Researcher: The target is a metal dependent phosphohydrolase from Prevotella, possibly just one domain of it: MINLNELREKATQIAIKVHKGQVDKGGHDYIYHPLRVEAKSNSFEEKIVALLHDTVEDGGIAAEYLLMLGFPQNIVNTVLAVSRREEEDYFDFIQRCKENPIGRVVKICDLEDNMDITRLNELTEKDIN

The starting binder is a nanobody: QVQLVESGGGLVQPGGSLRLSCAASGFTLEDSYMTWVRQAPGKGPEWIADILLLVPTYRDDSTKGRFTISRDNAKNTLYLQMTSLKPEDTALYYCTALGGIFNPEERPRKYRGPGTQVTVSS

A model of the two together, with the target as the first chain:
């Protein structure tokens, strides 16, 4: 029997490892983005995908290795669905996220975090500098 | 040279306990995906538990609650604590490692030890 909370703890540590030393445009540790996205989500499956959603796109871990690490196929498929592909049309990407029930929730939470007025203000200040 | 060497097996009575060790040399366990696997004669391999970044996952309901995976990064050693042993736990126990999973410039490498025999019998 799969213990989803054990997998969520594993996903947390993978995200911490992969994003170590990364910063957002506001100069804060990048790890807080997936942690905030995870906090906005509800189910353990959503939380696991939220924690991992940038790890494949950022090249920190190949999606195939997530299966070897014990993540179920549906979770790995969702991480892939919410990872934008090279040269993919943005509309096509958003439609793919919407078609995945877990991915849809995670992508909404992701967009809400990216549109935080505090972070937008900090990015504008850095862009001017 | 990468090596994994298991120890701590042997003959034990039902209800007994054993602690298996898997000593690694030639690579660092800390960033590696480590697994305990067992194989009884004439049966396929059974994945018991794994550990990544100090987070264990237990894959086998028949051993869950009785077997505990852990590691000591300072000693570069993986452990399997087994309690309430049953005759059906009789098998060759070995560890595996998947290293390099967080290094984008290397392909992951898989390693396996020769194993240590555990025999549970009256």

How does it sit, numbering each chain sequentially rather than by an antibody scheme?

Modeller: All structures and binding effects here are model predictions, so experiments might show otherwise. In the binder's CDR2, L52, L53 and V55 lie along the target helix carrying E9, K10, Q13, I14 and K17. Target K10 forms a salt bridge with binder D50 and a hydrogen bond with binder T57, while target K17 pairs with binder D31. Binder F102 rests on target K17 and V18. The binder's Y33, L98, I101 and P108 cover a second helical patch, target Y65, M68 and L69, and its framework D61 reaches target M1.

Researcher: The first step combines L53E and P108M. L53 rests on target Q13 and K17, and P108 on target Y65. Is affinity predicted to be lost or gained?

Modeller: The variant loses a great deal of predicted affinity, so the start remains the current lead. No reliable pose emerges. Glutamate may be a poor substitute for leucine's nonpolar packing, but either swap could be responsible.

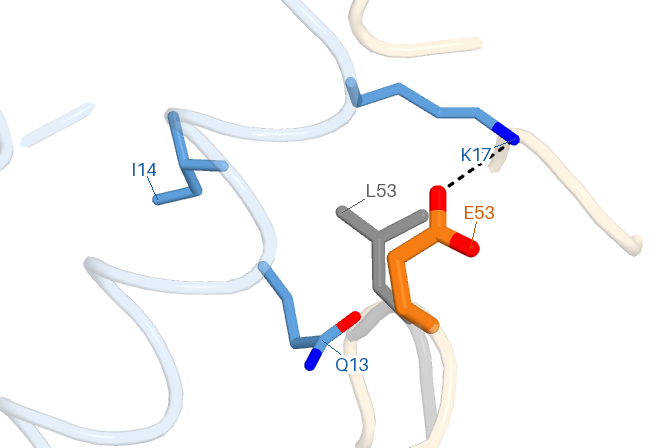
L53E beside target Q13, I14 and K17, with the old side chain gray, the new one orange and target residues blue. Only one of the repeated predictions is pictured each time, with dashes for its possible hydrogen bonds; the text counts only contacts that most of the models share.

Researcher: D50 pairs with target K10, and Y58 grazes target M1 and E6. Do D50Y and Y58I compromise modelled binding?

Modeller: Yes, severely, and both are dropped. The binder has no dependable placement. Losing the charge that partners target K10 is a plausible cause, though Y58I may contribute.

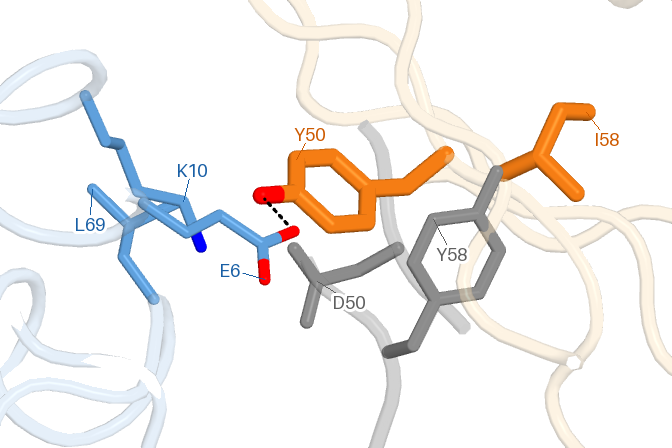
D50Y and Y58I with target E6, K10 and L69.

Researcher: V55 lies against target E9, K10 and Q13, while R59 brushes target M68, L69 and G70. Predict which way V55E with R59W shifts affinity.

Modeller: Downward; predicted affinity drops, and the current lead stays. The pose is uncertain. Glutamate might be repelled by target E9, but its effect can't be separated from tryptophan's.

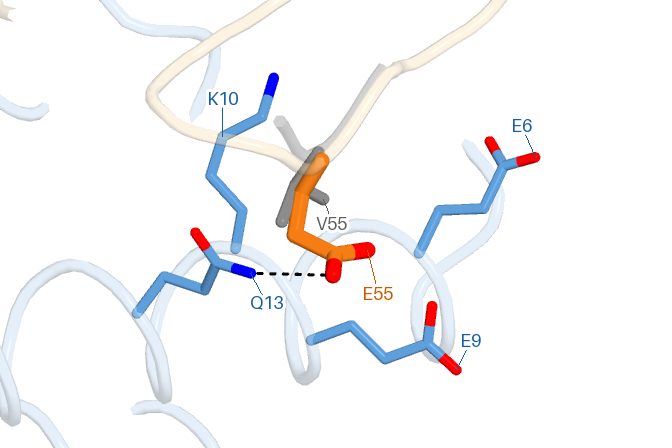
V55E with target E6, E9, K10 and Q13.

Researcher: Next come Y33T and P56K. Y33 covers target M68 and L69 and hydrogen-bonds to M68's backbone; P56 skims target E6. Is a loss or gain expected?

Modeller: A large predicted loss, so neither is kept. The complex is poorly defined. Threonine may be too short to replace the ring, and removing proline could also loosen CDR2.

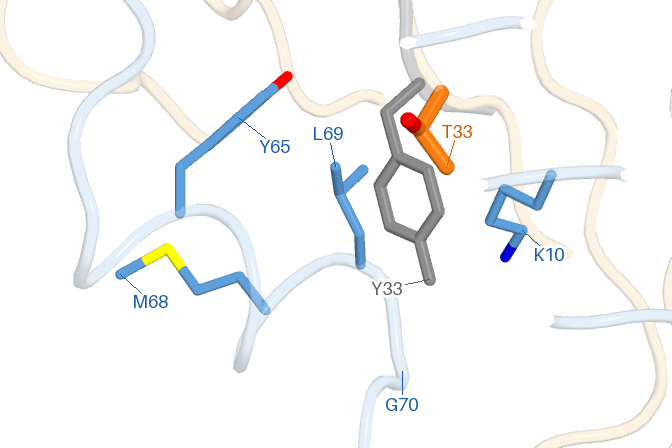
Y33T with target Y65, M68 and L69.

Researcher: T57 hydrogen-bonds to target K10, and L98 sits on target M68. Are T57I and L98F expected to compromise binding?

Modeller: Yes, modelled binding is far weaker, and the current lead stands. Without a trustworthy pose, I can only suggest that one or both larger side chains crowd the interface.

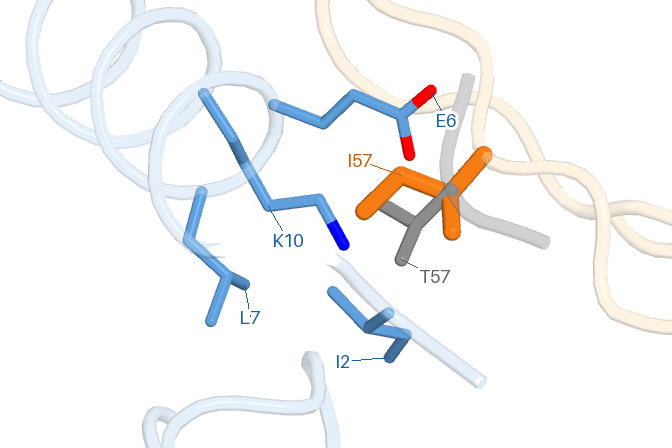
T57I with target I2, E6, L7 and K10.

Researcher: Which way does R59S move predicted affinity? That CDR2 arginine only brushes target M68, L69 and G70.

Modeller: Upward; affinity is expected to rise, and this becomes the current lead. S59 makes no steady contact, but binder L54 now meets target Q13. Shedding a long, charged side chain that did little may let the loop settle.

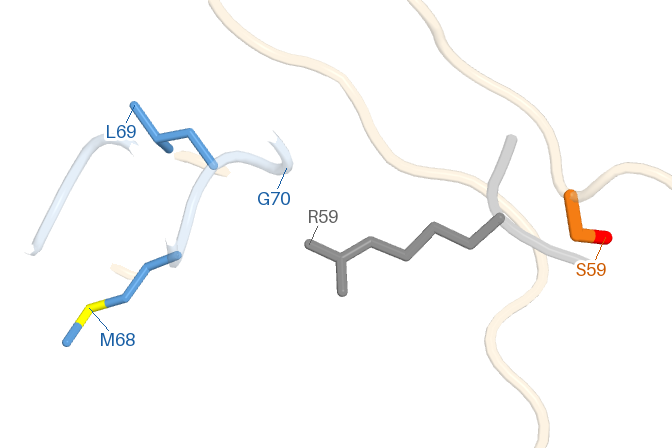
R59S with target M68, L69 and G70.

Researcher: With S59 carried forward, V55R replaces the valine against target E9, K10 and Q13. Does it lose or gain computed affinity?

Modeller: It loses heavily and is set aside. No convincing pose remains. Despite target E9 nearby, a long cation may fit poorly beside target K10, where compact valine sat.

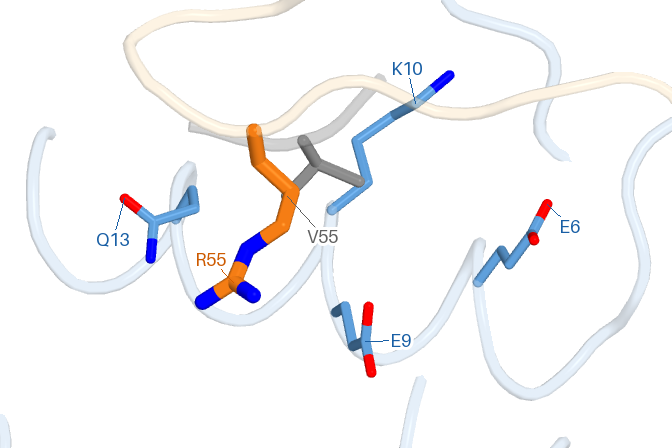
V55R with target E6, E9, K10 and Q13.

Researcher: D31 pairs with target K17, and F102 now touches target I14, K17 and V18. Do D31Y and F102Y compromise predicted binding?

Modeller: Yes, greatly, so both are discarded. The binder's placement is unreliable. One swap removes a salt-bridging charge and the other brings a hydroxyl to a largely nonpolar patch; either could hurt.

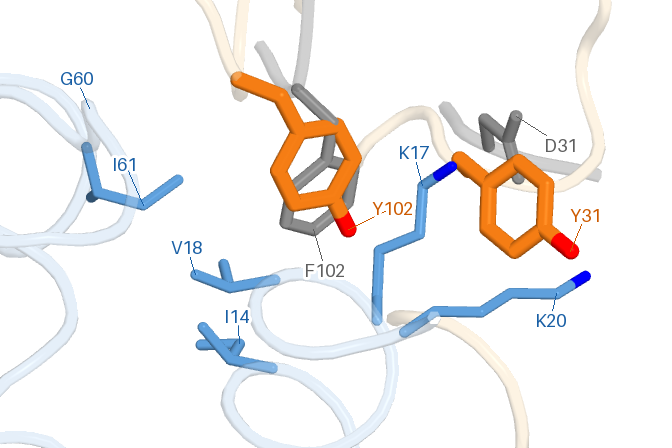
F102Y and D31Y with target I14, K17, V18 and K20.

Researcher: Predict the direction for T57V with R107E. T57 hydrogen-bonds to target K10, while R107 in CDR3 has no steady contact.

Modeller: Sharply upward in predicted affinity, and both join the current lead. V57 nestles against target E6, L7 and K10, while E107 just grazes target Y65. Binder W47 gains target I2, L53 gains target I14, and Y58's backbone hydrogen-bonds to target E6. Binder L54 leaves target Q13, and F102 leaves target I14. Valine is threonine's size without the hydroxyl, which probably suits target L7, though the charge reversal may also help.

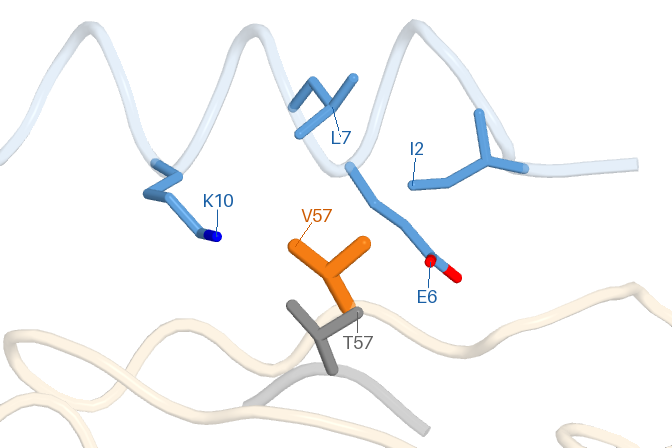
T57V with target I2, E6, L7 and K10.

Researcher: V55 still contacts target E9, K10 and Q13, and I101 leans on target L69. Would V55D with I101V lose or gain affinity in the model?

Modeller: It loses much of its predicted affinity, and neither swap stays. The pose is unresolved. Aspartate near target E9 may be unfavorable, and the shorter valine may reach target L69 less well.

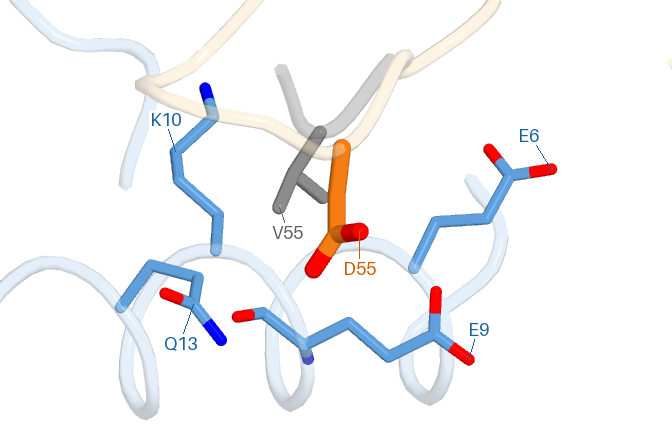
V55D, laid onto the earlier design's pose, with target E6, E9, K10 and Q13.

Researcher: P56 hardly reaches target E6. Does P56R compromise modelled binding?

Modeller: Yes, it does, so proline stays. Arginine also only skims target E6, while binder L53 trades target I14 for K17. No salt bridge appears, and proline may matter mainly for shaping the loop.

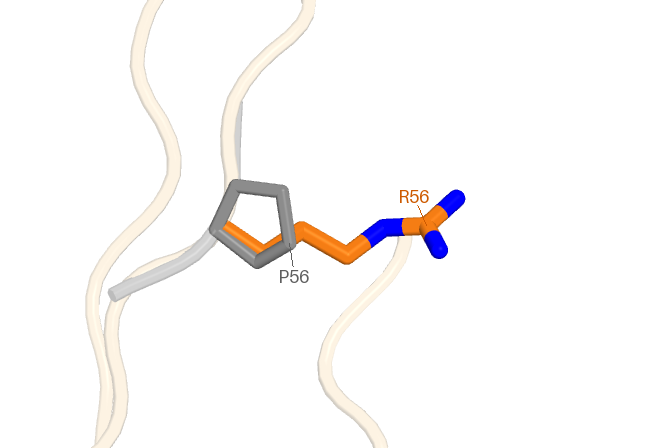
P56R, with no target residue close enough to be drawn.

Researcher: P108 rests on target Y65. Which way is P108I expected to shift affinity?

Modeller: Neither way; predicted affinity is about unchanged, and the current lead is retained. Isoleucine also rests on target Y65, and binder L53 picks up target K17. Either nonpolar side chain seems adequate against that ring.

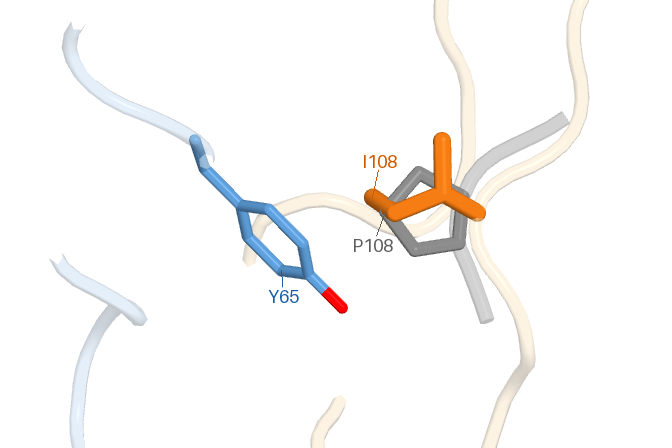
P108I with target Y65.

Researcher: Another step pairs L54G with P108L. L54 has no steady contact, and P108 touches target Y65. Is that a predicted loss or gain?

Modeller: A gain in predicted affinity, making this the current lead. L108 spans target Y65 and M68, G54 makes no steady contact, and binder L53 adds target K17. Leucine's shape may reach where isoleucine's did not, but glycine could also help by relaxing CDR2.

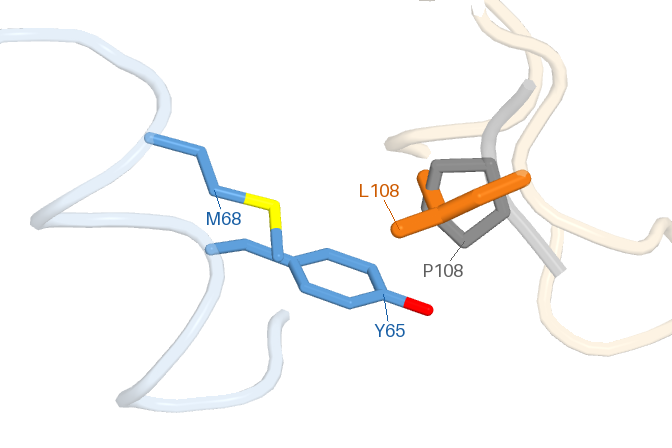
P108L with target Y65 and M68.

Researcher: Y58 hydrogen-bonds to target E6 through its backbone. Is Y58R predicted to compromise binding?

Modeller: Yes, badly, so tyrosine stays. No credible pose is found. A backbone bond doesn't explain this sensitivity to the side chain; perhaps the ring supports the loop's shape.

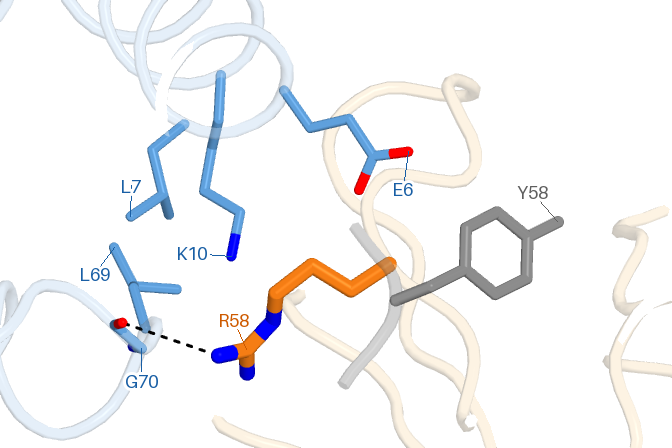
Y58R with target E6, L7, K10 and L69.

Researcher: L53 lies across target Q13, I14 and K17, and I101 touches target L69. Predict the shift for L53N with I101M.

Modeller: Steeply downward in expected affinity, and the current lead holds. The binding geometry is uncertain. As with L53E, a polar replacement may forfeit leucine's packing, but neither step isolates that position.

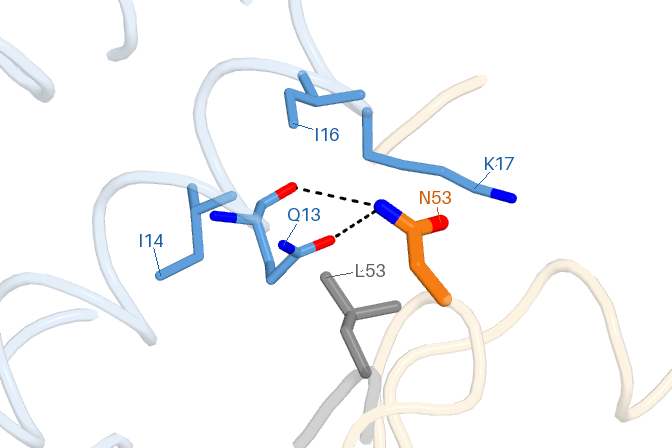
L53N with target Q13, I14, I16 and K17.

Researcher: In the current lead, F102 contacts target I14, K17 and V18. Does F102Y alone lose or gain modelled affinity?

Modeller: It loses affinity in the model, so phenylalanine stays. Tyrosine keeps only target K17, although binder I101 gains target Y65. The hydroxyl probably displaces the ring from the nonpolar surface of target I14 and V18.

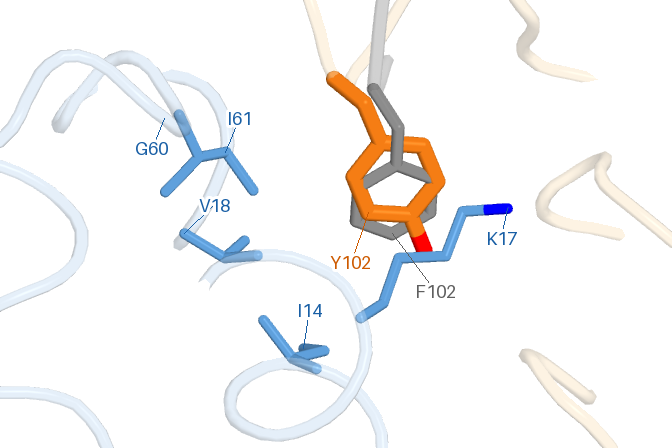
F102Y with target I14, K17, V18 and I61.

Researcher: V57 sits against target E6, L7 and K10, and L108 against target Y65 and M68. Do V57N and L108V compromise computed binding?

Modeller: Yes, by a wide margin, and neither is kept. N57 hydrogen-bonds to target K10 but gives up valine's packing, and V108 reaches only target Y65. Binder Y58 loses its bond to target E6, while I101 gains target Y65. The new hydrogen bond apparently can't repay the packing lost across both sites.

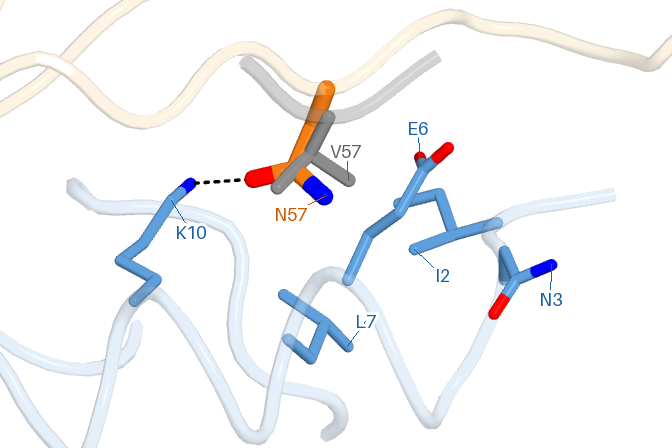
V57N with target I2, E6, L7 and K10.

Researcher: S59 now grazes target M1 and I2, and E105 in CDR3 has no steady contact. Which way do S59R and E105P shift predicted affinity?

Modeller: Far downward, leaving the current lead unchanged. R59 contacts target I2 and hydrogen-bonds to target G70's backbone, P105 brushes target Y65, and binder D61 bonds to target M1's backbone. However, binder W47 loses target I2, K64 loses a salt bridge to target E6, and L108 loses target M68. Arginine may displace more useful contacts, or proline may distort CDR3.

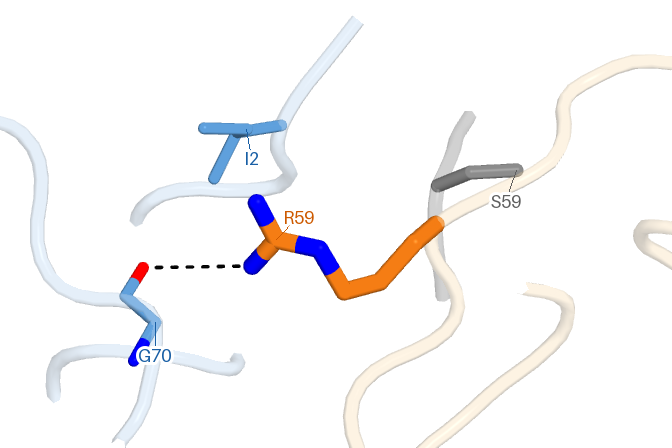
S59R with target I2 and G70.

Researcher: Which design comes out best overall?

Modeller: The one carrying L54G, T57V, R59S, R107E and P108L: QVQLVESGGGLVQPGGSLRLSCAASGFTLEDSYMTWVRQAPGKGPEWIADILLGVPVYSDDSTKGRFTISRDNAKNTLYLQMTSLKPEDTALYYCTALGGIFNPEEELRKYRGPGTQVTVSS

It is predicted to bind far better than the start, with a confidently modelled interface.

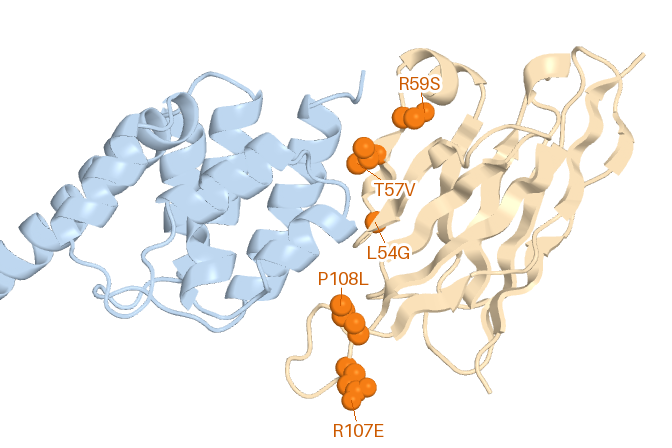
The whole final complex, with the target pale blue, the binder pale orange and side chains that differ from the start as orange spheres.

Researcher: What does this target want from a binder?

Modeller: The predictions favor close nonpolar packing on both helical patches, supported by salt bridges from binder D31, D50 and K64 to target K17, K10 and E6, respectively. Along the target helix from E6 to V18, they favor binder leucines at 52 and 53, compact valines at 55 and 57, and phenylalanine at 102. Over target Y65, M68 and L69, they favor the binder's aromatic Y33 and aliphatic L98, I101 and L108, with framework W47 covering target I2.

Within CDR2, they also favor keeping P56 and Y58, with a small serine at 59. They disfavor arginine at binder positions 55, 56, 58 and 59, and a hydroxyl on the ring at 102. Acids at 55 and polar residues at 53 or 57 also look unfavorable, but that evidence comes from paired swaps, as does the support for G54, V57, E107 and L108.